Minibinder design against a bdelloid 2'-5' RNA ligase family protein

The target was a 2'-5' RNA ligase family protein from Bdelloidea, possibly a single domain of it.

Target sequence: MKLKEDILPFNHEFFIRVGQAFPLLNIFRVINEELQSCCNFNTFSSDNNRSNPIAEYPHLTVLDLRNAHFDYVEQFLNETKTYLPCLTELTVFYTNLRIATENFTREETRRNCAKVKQLFIVIPLVHSKDFYLYFPSL

The site combined a helical face bearing Phe10, Phe14, Arg17, Val18 and Ala21, a loop from Phe22 to Asn26, and a strand from Ile27 to Asn32, followed by Glu33 and Glu34. The binder was a 71-residue miniprotein.

Starting sequence: QIEREGDKLVFYFPKKDKDFVDFFFEDLKNEYVKSGFPAPEDEEELKEKLLDFAASLNPRTVTIIFPPSSN

Co-folded model of the target and the binder:
């Protein structure tokens, strides 16, 4: 998973190409239908020292990254990688948001979040043994 | 594969073990050929044609779906 993905699959160039191909895009959704994706995220990859081109989505207002891989959240929220001047609605997995923003302190992810009016945060439930004693019929 | 409805495009990427950039261009190529356009053999020329084709679709909504891996 490590070497091949670092070389090819989830890279900045793809998002530049998508932004160029769809310049009027308003809504972008990534839907991962795996039931257990909440615990299978990777940390930020090594793409920090790359080119000056920025993926531009000048009309994007809705970004839905629920259940998306962490790399999507990092790519879209990091202003050194993506420009989202009109983003008003964000759906995201809590853990990915917390990591990408470094507990909501990271300057590189502040600008793209500044105009968000509707934030939908998805939190996975981790059920303890005591939880099931309280809800035994689940 | 691509589903088109008005200004909406939906991409179905069958597996995460493939480079999804490859899936993106593969889906565009299939739709490009299905629309009657000749696919050049040169990979760089093909990618440029596919990006021009994608721009001509001019979608306002793009959805990428990764279906469940177990089937």
């Amino acid at each position: 998973m490590k070497l091949k993905e670092d070389i090819l699959p989830f890279n900045h160039e793809f998002f530049i190409r998508v932004g160029q191909a769809f310049p009027l895009l308003n809504i972008f959704r990534v839907i991962n239908e795996e039931l257990q994706s909440c615990c299978n995220f990777n940390t930020f990859s090594s793409d920090n020292n790359r080119s000056n081109p920025i993926a531009e989505y000048p009309h994007l207002t809705v970004l839905d990254l629920r259940n998306a891989h962490f790399d999507y959240v990092e790519q879209f929220l990091n202003e050194t990688k993506t420009y989202l001047p009109c983003l008003t609605e964000l759906t995201v997995f809590y853990t990915n948001l917390r990591i990408a923003t470094e507990n909501f302190t990271r300057e590189e992810t502040r600008r793209n979040c500044a105009k968000v009016k509707q934030l939908f945060i998805v939190i996975p439930l981790v059920h303890s043994k005591d939880f099931y004693l309280y809800f035994p019929s689940l | 594969q691509i589903e088109r409805e008005g200004d909406k495009l939906v991409f179905y990427f069958p597996k995460k073990d493939k480079d999804f950039v490859d899936f993106f261009f593969e889906d565009l190529k299939n739709e490009y050929v299905k629309s009657g356009f000749p696919a050049p053999e040169d990979e760089e020329e093909l990618k440029e044609k596919l990006l021009d084709f994608a721009a001509s679709l001019n979608p306002r909504t793009v959805t990428i779906i990764f279906p469940p891996s177990s089937n």

In the starting model, the binder's third strand paired with the target strand through backbone hydrogen bonds, while its two helices lay against the helical face and Phe22. All structures and outcomes here were computed, and none was measured. Each candidate was made from the running best and compared with it, beginning with the starting design.

Ala54→Arg was predicted to be strongly deleterious. Ala54, in the binder's second helix, had rested against target Phe22, and the mutant could not be placed reliably on the target. A long, charged side chain probably fitted poorly where a methyl group had met an aromatic ring.

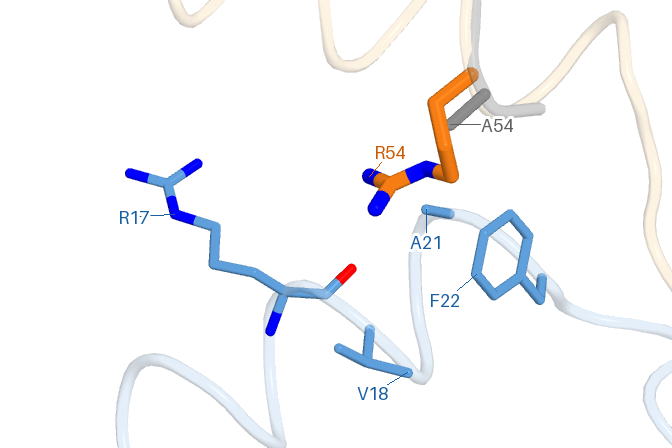
Ala54→Arg overlaid on the earlier pose near target Arg17, Val18, Ala21 and Phe22, with the old side chain gray, the new one orange and target residues blue. Here and below, any dashes link polar atoms that lie close in one sampled model; the description keeps to bonds found in a majority of the models.

Ile64→Tyr scored far below the running best. From the binder's third strand, Ile64 had contacted target Phe28 and made backbone hydrogen bonds to Arg29 and Ile31. No dependable complex emerged with tyrosine, whose larger ring may have crowded the paired strands.

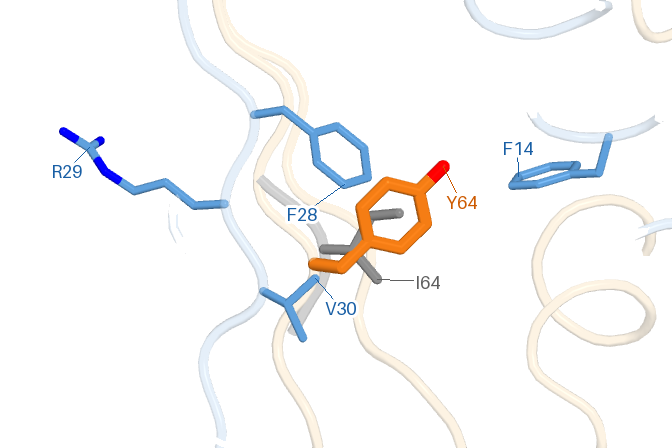
Ile64→Tyr with target Phe14, Phe28, Arg29 and Val30.

Phe11→Trp + Lys16→Ile + Thr63→Tyr was computed to be highly unfavorable. Binder Phe11, in the second strand, had only grazed target Phe22, and loop residue Lys16 had only grazed Asn32. Thr63, in the third strand, had lain against Arg29 and Ile31. The new binding mode was uncertain, and the loss could not be assigned to one mutation.

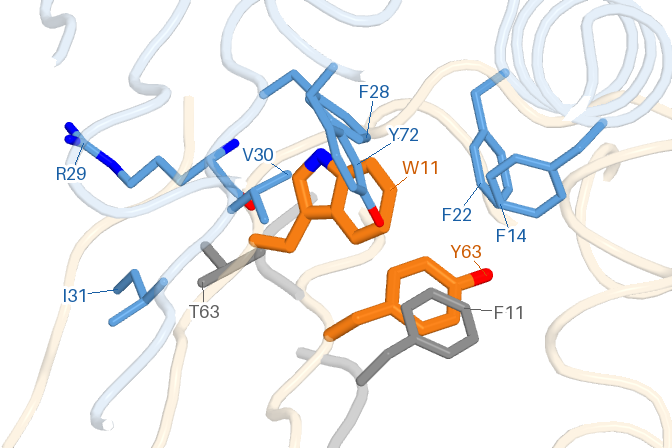
Thr63→Tyr and Phe11→Trp overlaid on the earlier pose, with target Phe22, Arg29 and Ile31.

Lys16→Gln + Arg60→Phe + Thr63→Phe was predicted to diminish binding sharply. Binder Arg60, in the loop leading into the third strand, had touched target Leu24 and hydrogen-bonded through its backbone to Asn26 and Ile27. The model settled on no clear arrangement. Aromatic rings may have suited this stretch poorly, although neither was tested alone.

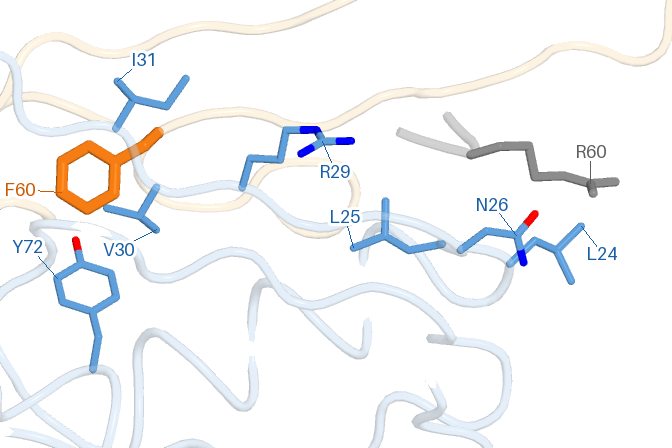
Arg60→Phe overlaid on the earlier pose, with target Leu24, Leu25 and Asn26.

Asn58→Gln was predicted to be neutral. In the same binder loop, Asn58 had made only slight contact with target Leu24, whereas the longer glutamine reached the backbone of Ala21 and formed a hydrogen bond. Such a peripheral bond may gain little over bonding to water. The mutation was not kept.

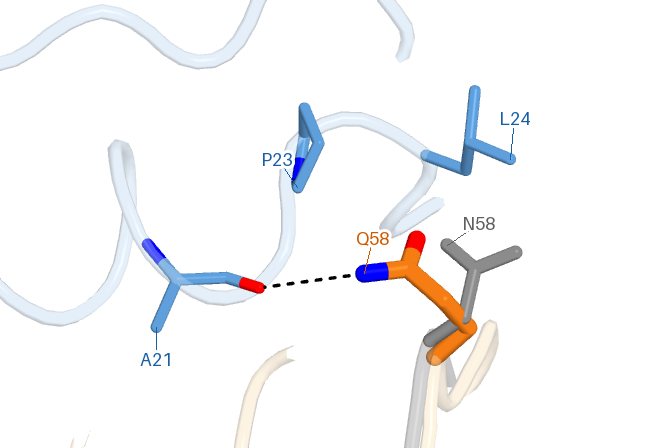
Asn58→Gln with target Ala21, Pro23 and Leu24.

Arg60→Met + Phe66→Lys + Ser69→Glu scored well below the running best, a large loss. These mutations altered both ends of the binder's pairing strand. Besides the Arg60 contacts, Phe66 had met target Val30 and Asn32, and Ser69, in the following loop, had hydrogen-bonded to Glu34. A new glutamate could have repelled Glu34, but without a trustworthy model of the complex the cause remained open.

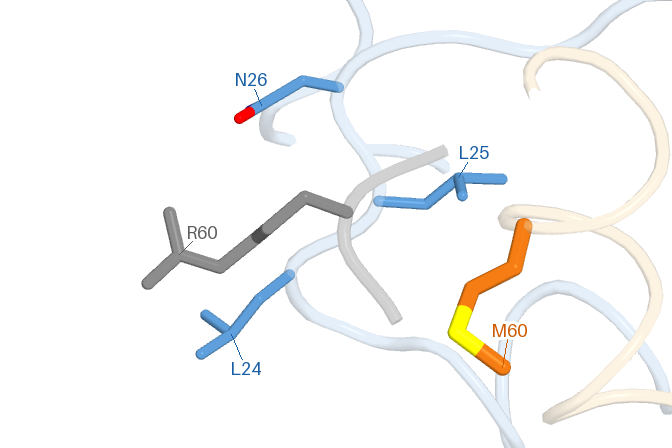
Arg60→Met overlaid on the earlier pose, with target Leu24, Leu25 and Asn26.

Phe24→Val was computed to be very unfavorable. Phe24 projected from the binder's first helix into a hydrophobic patch formed by target Phe14, Val18 and Phe22. The mutant had no well-defined position on the target. Valine was probably too short to span the patch, and its branched shape also suits helices less well.

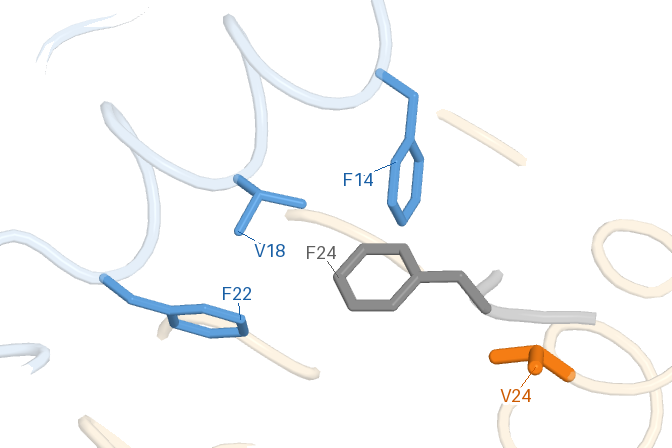
Phe24→Val with target Phe14, Val18 and Phe22.

For Phe11→Ala + Phe24→Leu + Ala55→Ser, the predicted effect was again strongly deleterious. The binder lost the ring in that hydrophobic patch and another at the edge of target Phe22, while Ala55, a second-helix residue just within reach of Ala21, became polar. No reliable complex was obtained. Reduced hydrophobic bulk was a plausible cause, though the mutations were not separated.

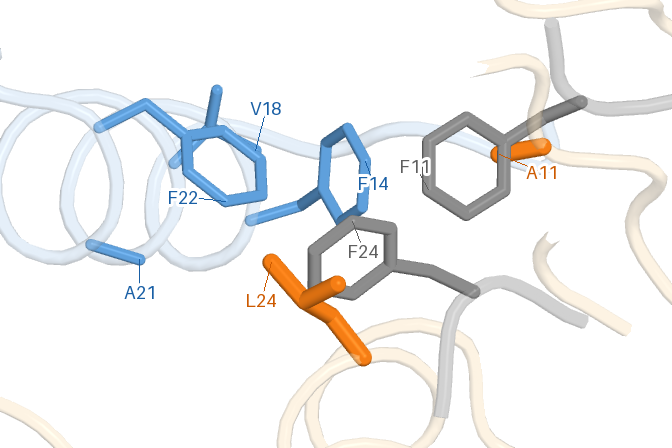
Phe24→Leu and Phe11→Ala with target Phe14, Val18, Ala21 and Phe22.

Ile64→Ser was predicted to diminish binding greatly. Serine could in principle make the same backbone bonds to target Arg29 and Ile31, but it offered little to cover Phe28, and the placement became uncertain. Together with the tyrosine result, this suggested a need for a medium-sized hydrophobic side chain at binder position 64.

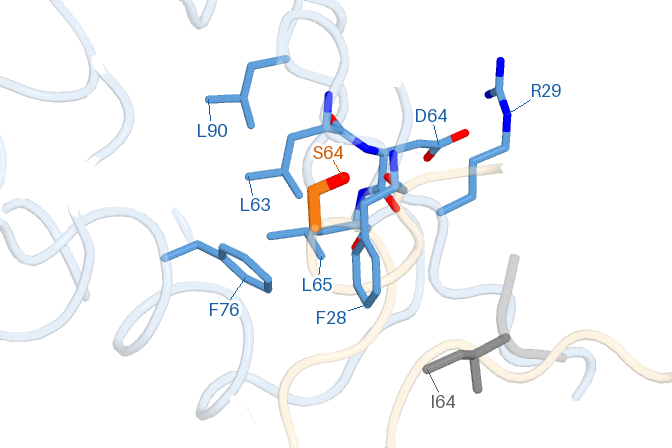
Ile64→Ser overlaid on the earlier pose, with target Phe28 and Arg29 among the residues drawn.

Thr61→Phe + Val62→Ala + Ser69→Arg scored far below the running best. In the binder's third strand, Thr61 had contacted target Ile27, and Val62 had nestled among Phe22, Leu25 and Phe28 while its backbone bonded to Ile27 and Arg29. The complex could not be modelled with confidence. Alanine may have left a cavity, but the changes at position 61 and at Ser69, the partner of Glu34, could also have contributed.

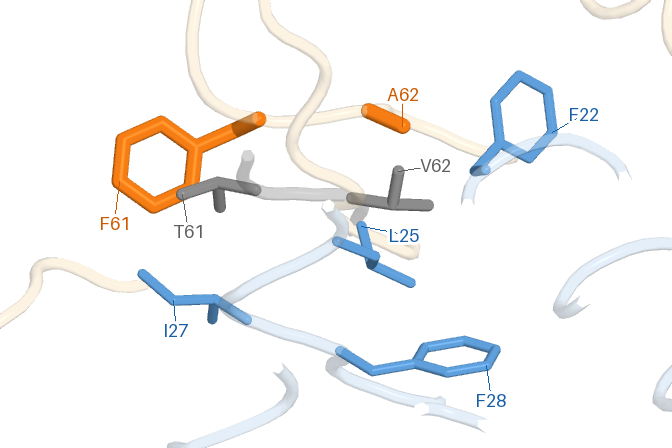
Val62→Ala and Thr61→Phe with target Phe22, Leu25, Ile27 and Phe28.

Asp19→Tyr + Val21→Tyr + Leu51→Glu was computed to be unfavorable. In the binder's first helix, Val21 had touched target Phe14, whereas Tyr21 lay against Arg17. Second-helix Leu51 had previously met Arg17, but Glu51 found no stable partner despite its complementary charge. Nor did Tyr19, which replaced a loop residue marginally close to Leu8.

The binder also shifted. Its Phe13 and Ile64 gained contact with target Phe10, and Asn58 with Leu24, but Phe24 left Val18 and Ala54 left Phe22. The new contacts apparently did not make up for those lost.

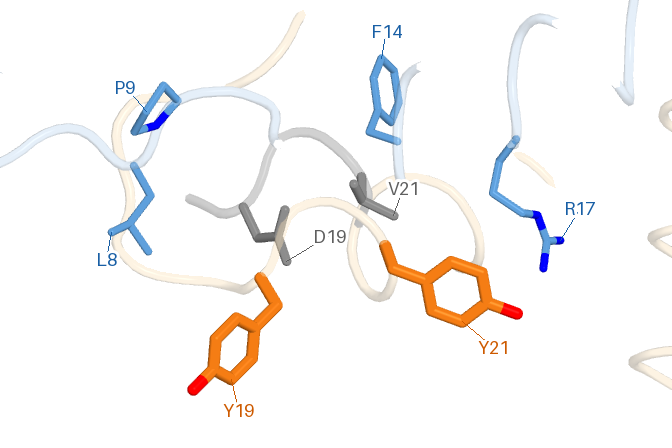
Val21→Tyr and Asp19→Tyr with target Leu8, Pro9, Phe14 and Arg17.

Lys16→Ala + Thr61→Arg + Pro67→Arg was predicted to be highly deleterious, and its binding mode was unresolved. Binder loop residues Lys16 and Pro67 had only brushed target Asn32 and Glu33, respectively, while Thr61 had lain on Ile27. An arginine at position 61 might have been repelled by nearby Arg29, but the contacts did not establish a cause.

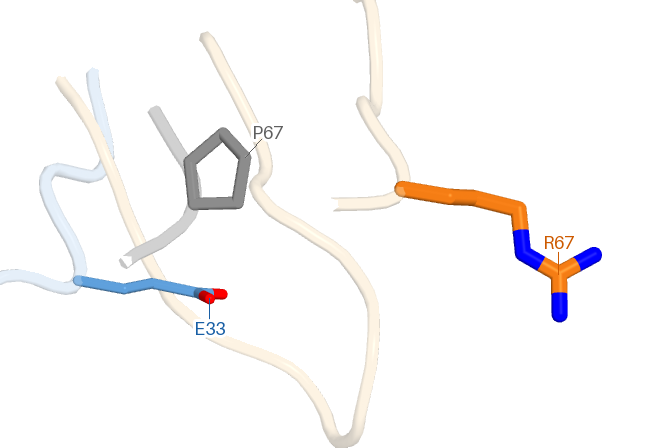
Pro67→Arg overlaid on the earlier pose, with target Glu33.

Phe24→Met + Leu51→Phe + Ala54→Glu was computed to be strongly unfavorable. The original helical residues had together covered target Phe14, Arg17, Val18 and Phe22, and no convincing complex formed after their replacement. The result fitted a preference for a ring at binder position 24 and a small residue at 54, without isolating either.

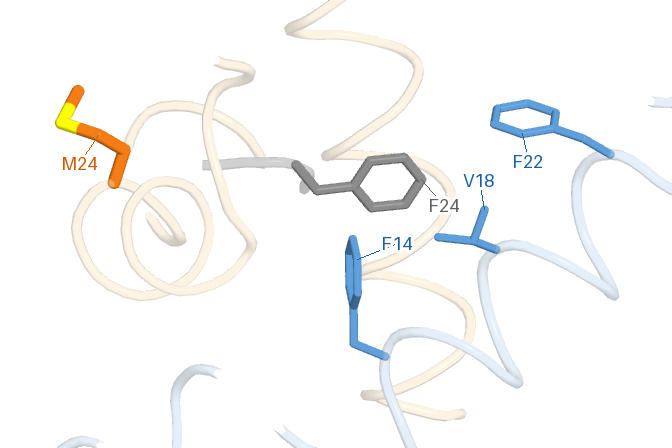
Phe24→Met overlaid on the earlier pose, with target Phe14, Val18 and Phe22.

Phe11→Val scored far below the running best and could not be positioned reliably. Binder Phe11 had hardly reached target Phe22, so its interface contact did not explain a loss of this size. The ring may instead have supported the binder's own core.

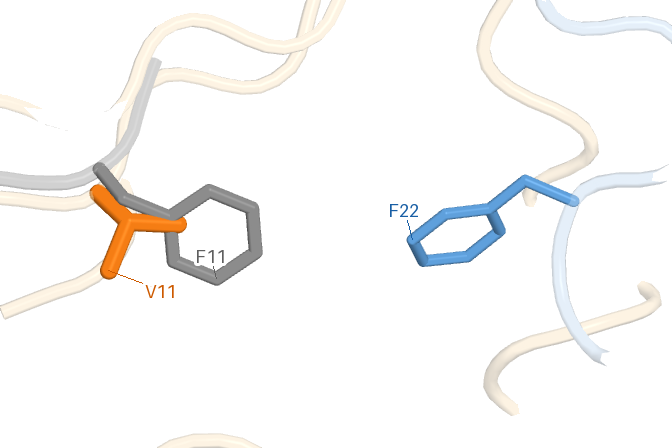
Phe11→Val with target Phe22.

Phe20→Tyr was predicted to boost binding. In the binder's first helix, Phe20 had contacted target Phe14 and Tyr72. Tyrosine kept Phe14 and exchanged Tyr72 for Pro9 and Phe10, while binder Lys15 gained a salt bridge to Glu34. Retaining the ring while adding a hydroxyl may have suited the edge of the hydrophobic patch, although no hydrogen bond from that hydroxyl to the target was seen. This candidate became the running best.

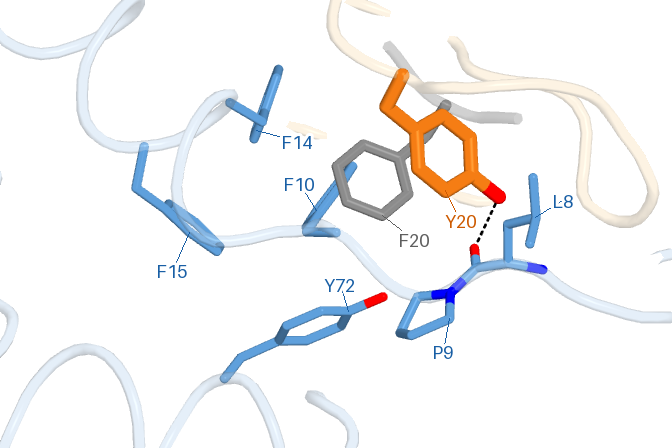
Phe20→Tyr with target Pro9, Phe10, Phe14 and Tyr72.

Phe66→Lys, made on the Tyr20 design, was predicted to be neutral. Here binder Phe66 had touched target Phe10 and Val30. Lysine kept the Phe10 contact and the backbone bonds to Ile31 and Glu33, but lost Val30. The Lys15 salt bridge and the contact of binder Ile65 with Glu33 also disappeared. The ring thus seemed dispensable in this background, perhaps because the strands stayed paired. The mutation was not carried forward.

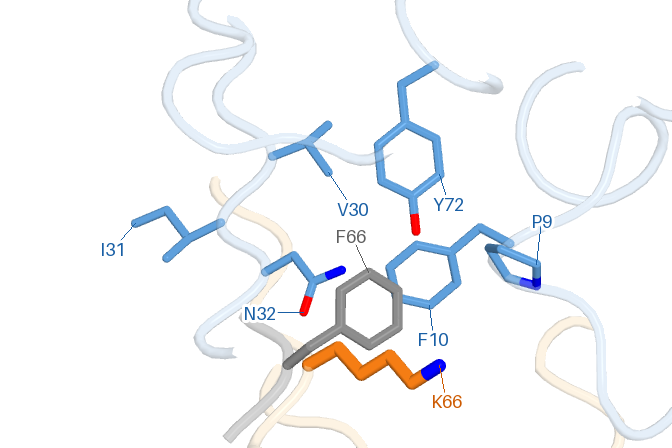
Phe66→Lys with target Phe10, Val30, Ile31 and Asn32.

Asp17→Ser + Thr61→Glu + Pro67→Val scored about level with the running best. Binder Glu61 retained the contact with target Ile27 and added a salt bridge to Arg29. Ser17 lost a faint loop contact with Leu8, and Val67, like proline, only skimmed Glu33. The salt bridge may have been too exposed to help, or been offset by the other mutations. None was kept.

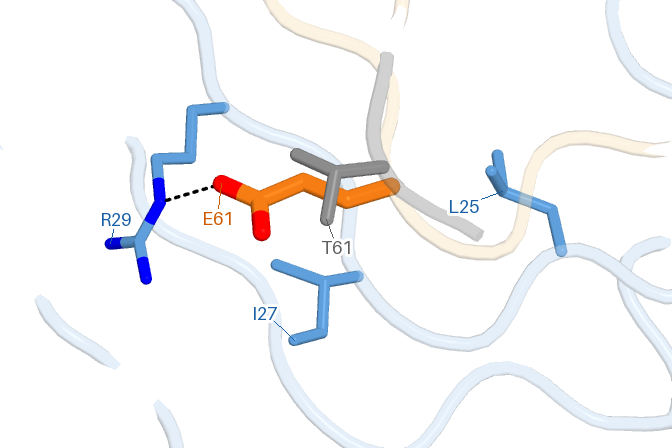
Thr61→Glu with target Leu25, Ile27 and Arg29.

Leu9→Ile + Ala54→Gly + Arg60→Lys was predicted to be beneficial. In the binder's second strand, Ile9 contacted target Phe22 as leucine had. Lys60 preserved the backbone bonds to Asn26 and Ile27 and also lay against Asn26. Gly54 made only slight contact with Ala21 and Phe22, where alanine had rested on both, but neighboring binder Ala55 gained contact with Pro23. Removing the methyl may have let the helix settle closer to the target loop, although no mutation could be credited individually. This candidate became the running best.

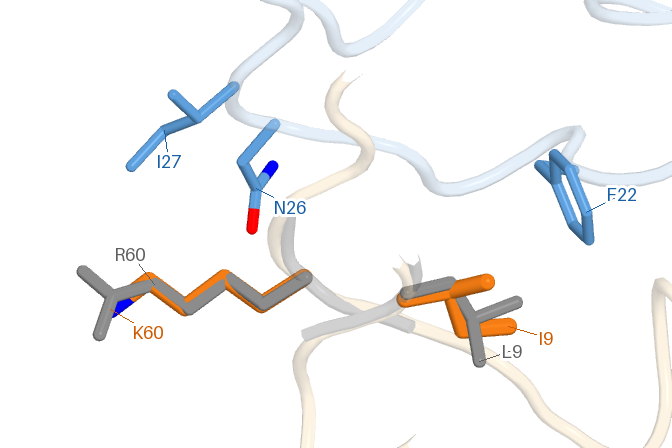
Arg60→Lys and Leu9→Ile with target Phe22, Asn26 and Ile27.

The best design overall carried Leu9→Ile + Phe20→Tyr + Ala54→Gly + Arg60→Lys. It scored far above the starting design, and its interface was predicted with confidence.

Final sequence: QIEREGDKIVFYFPKKDKDYVDFFFEDLKNEYVKSGFPAPEDEEELKEKLLDFGASLNPKTVTIIFPPSSN

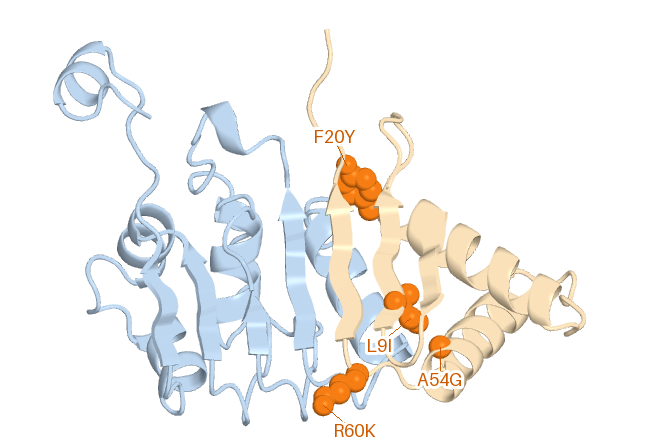
The final complex, with the target pale blue, the binder pale orange and side chains that differ from the start as orange spheres.

The predictions favored a binder that paired its backbone, from positions 60 to 66, with target Asn26 to Ile31 while covering the adjacent hydrophobic surface. Along that strand, binder Val62 sat among target Phe22, Leu25 and Phe28, and Ile64 met Phe14 and Phe28, suggesting medium-sized aliphatic residues for both. In the first helix, they favored phenylalanine at 24, over target Phe14, Val18 and Phe22, and tyrosine at 20, beside Phe14. Binder Phe11 was worth retaining, with an aliphatic residue at 9 against target Phe22 and a small one at 54.

The changes to avoid were shrinking Phe11 or Phe24, making position 64 small and polar or bulky and aromatic, and putting a long charged residue at 54. Aromatics at 63 and replacements of Ser69 appeared only in unfavorable combinations, so the evidence against them was weaker. Positions 58, 61 and 66 tolerated the polar or charged residues glutamine, glutamate and lysine, respectively, but candidates carrying them showed no predicted gain in binding.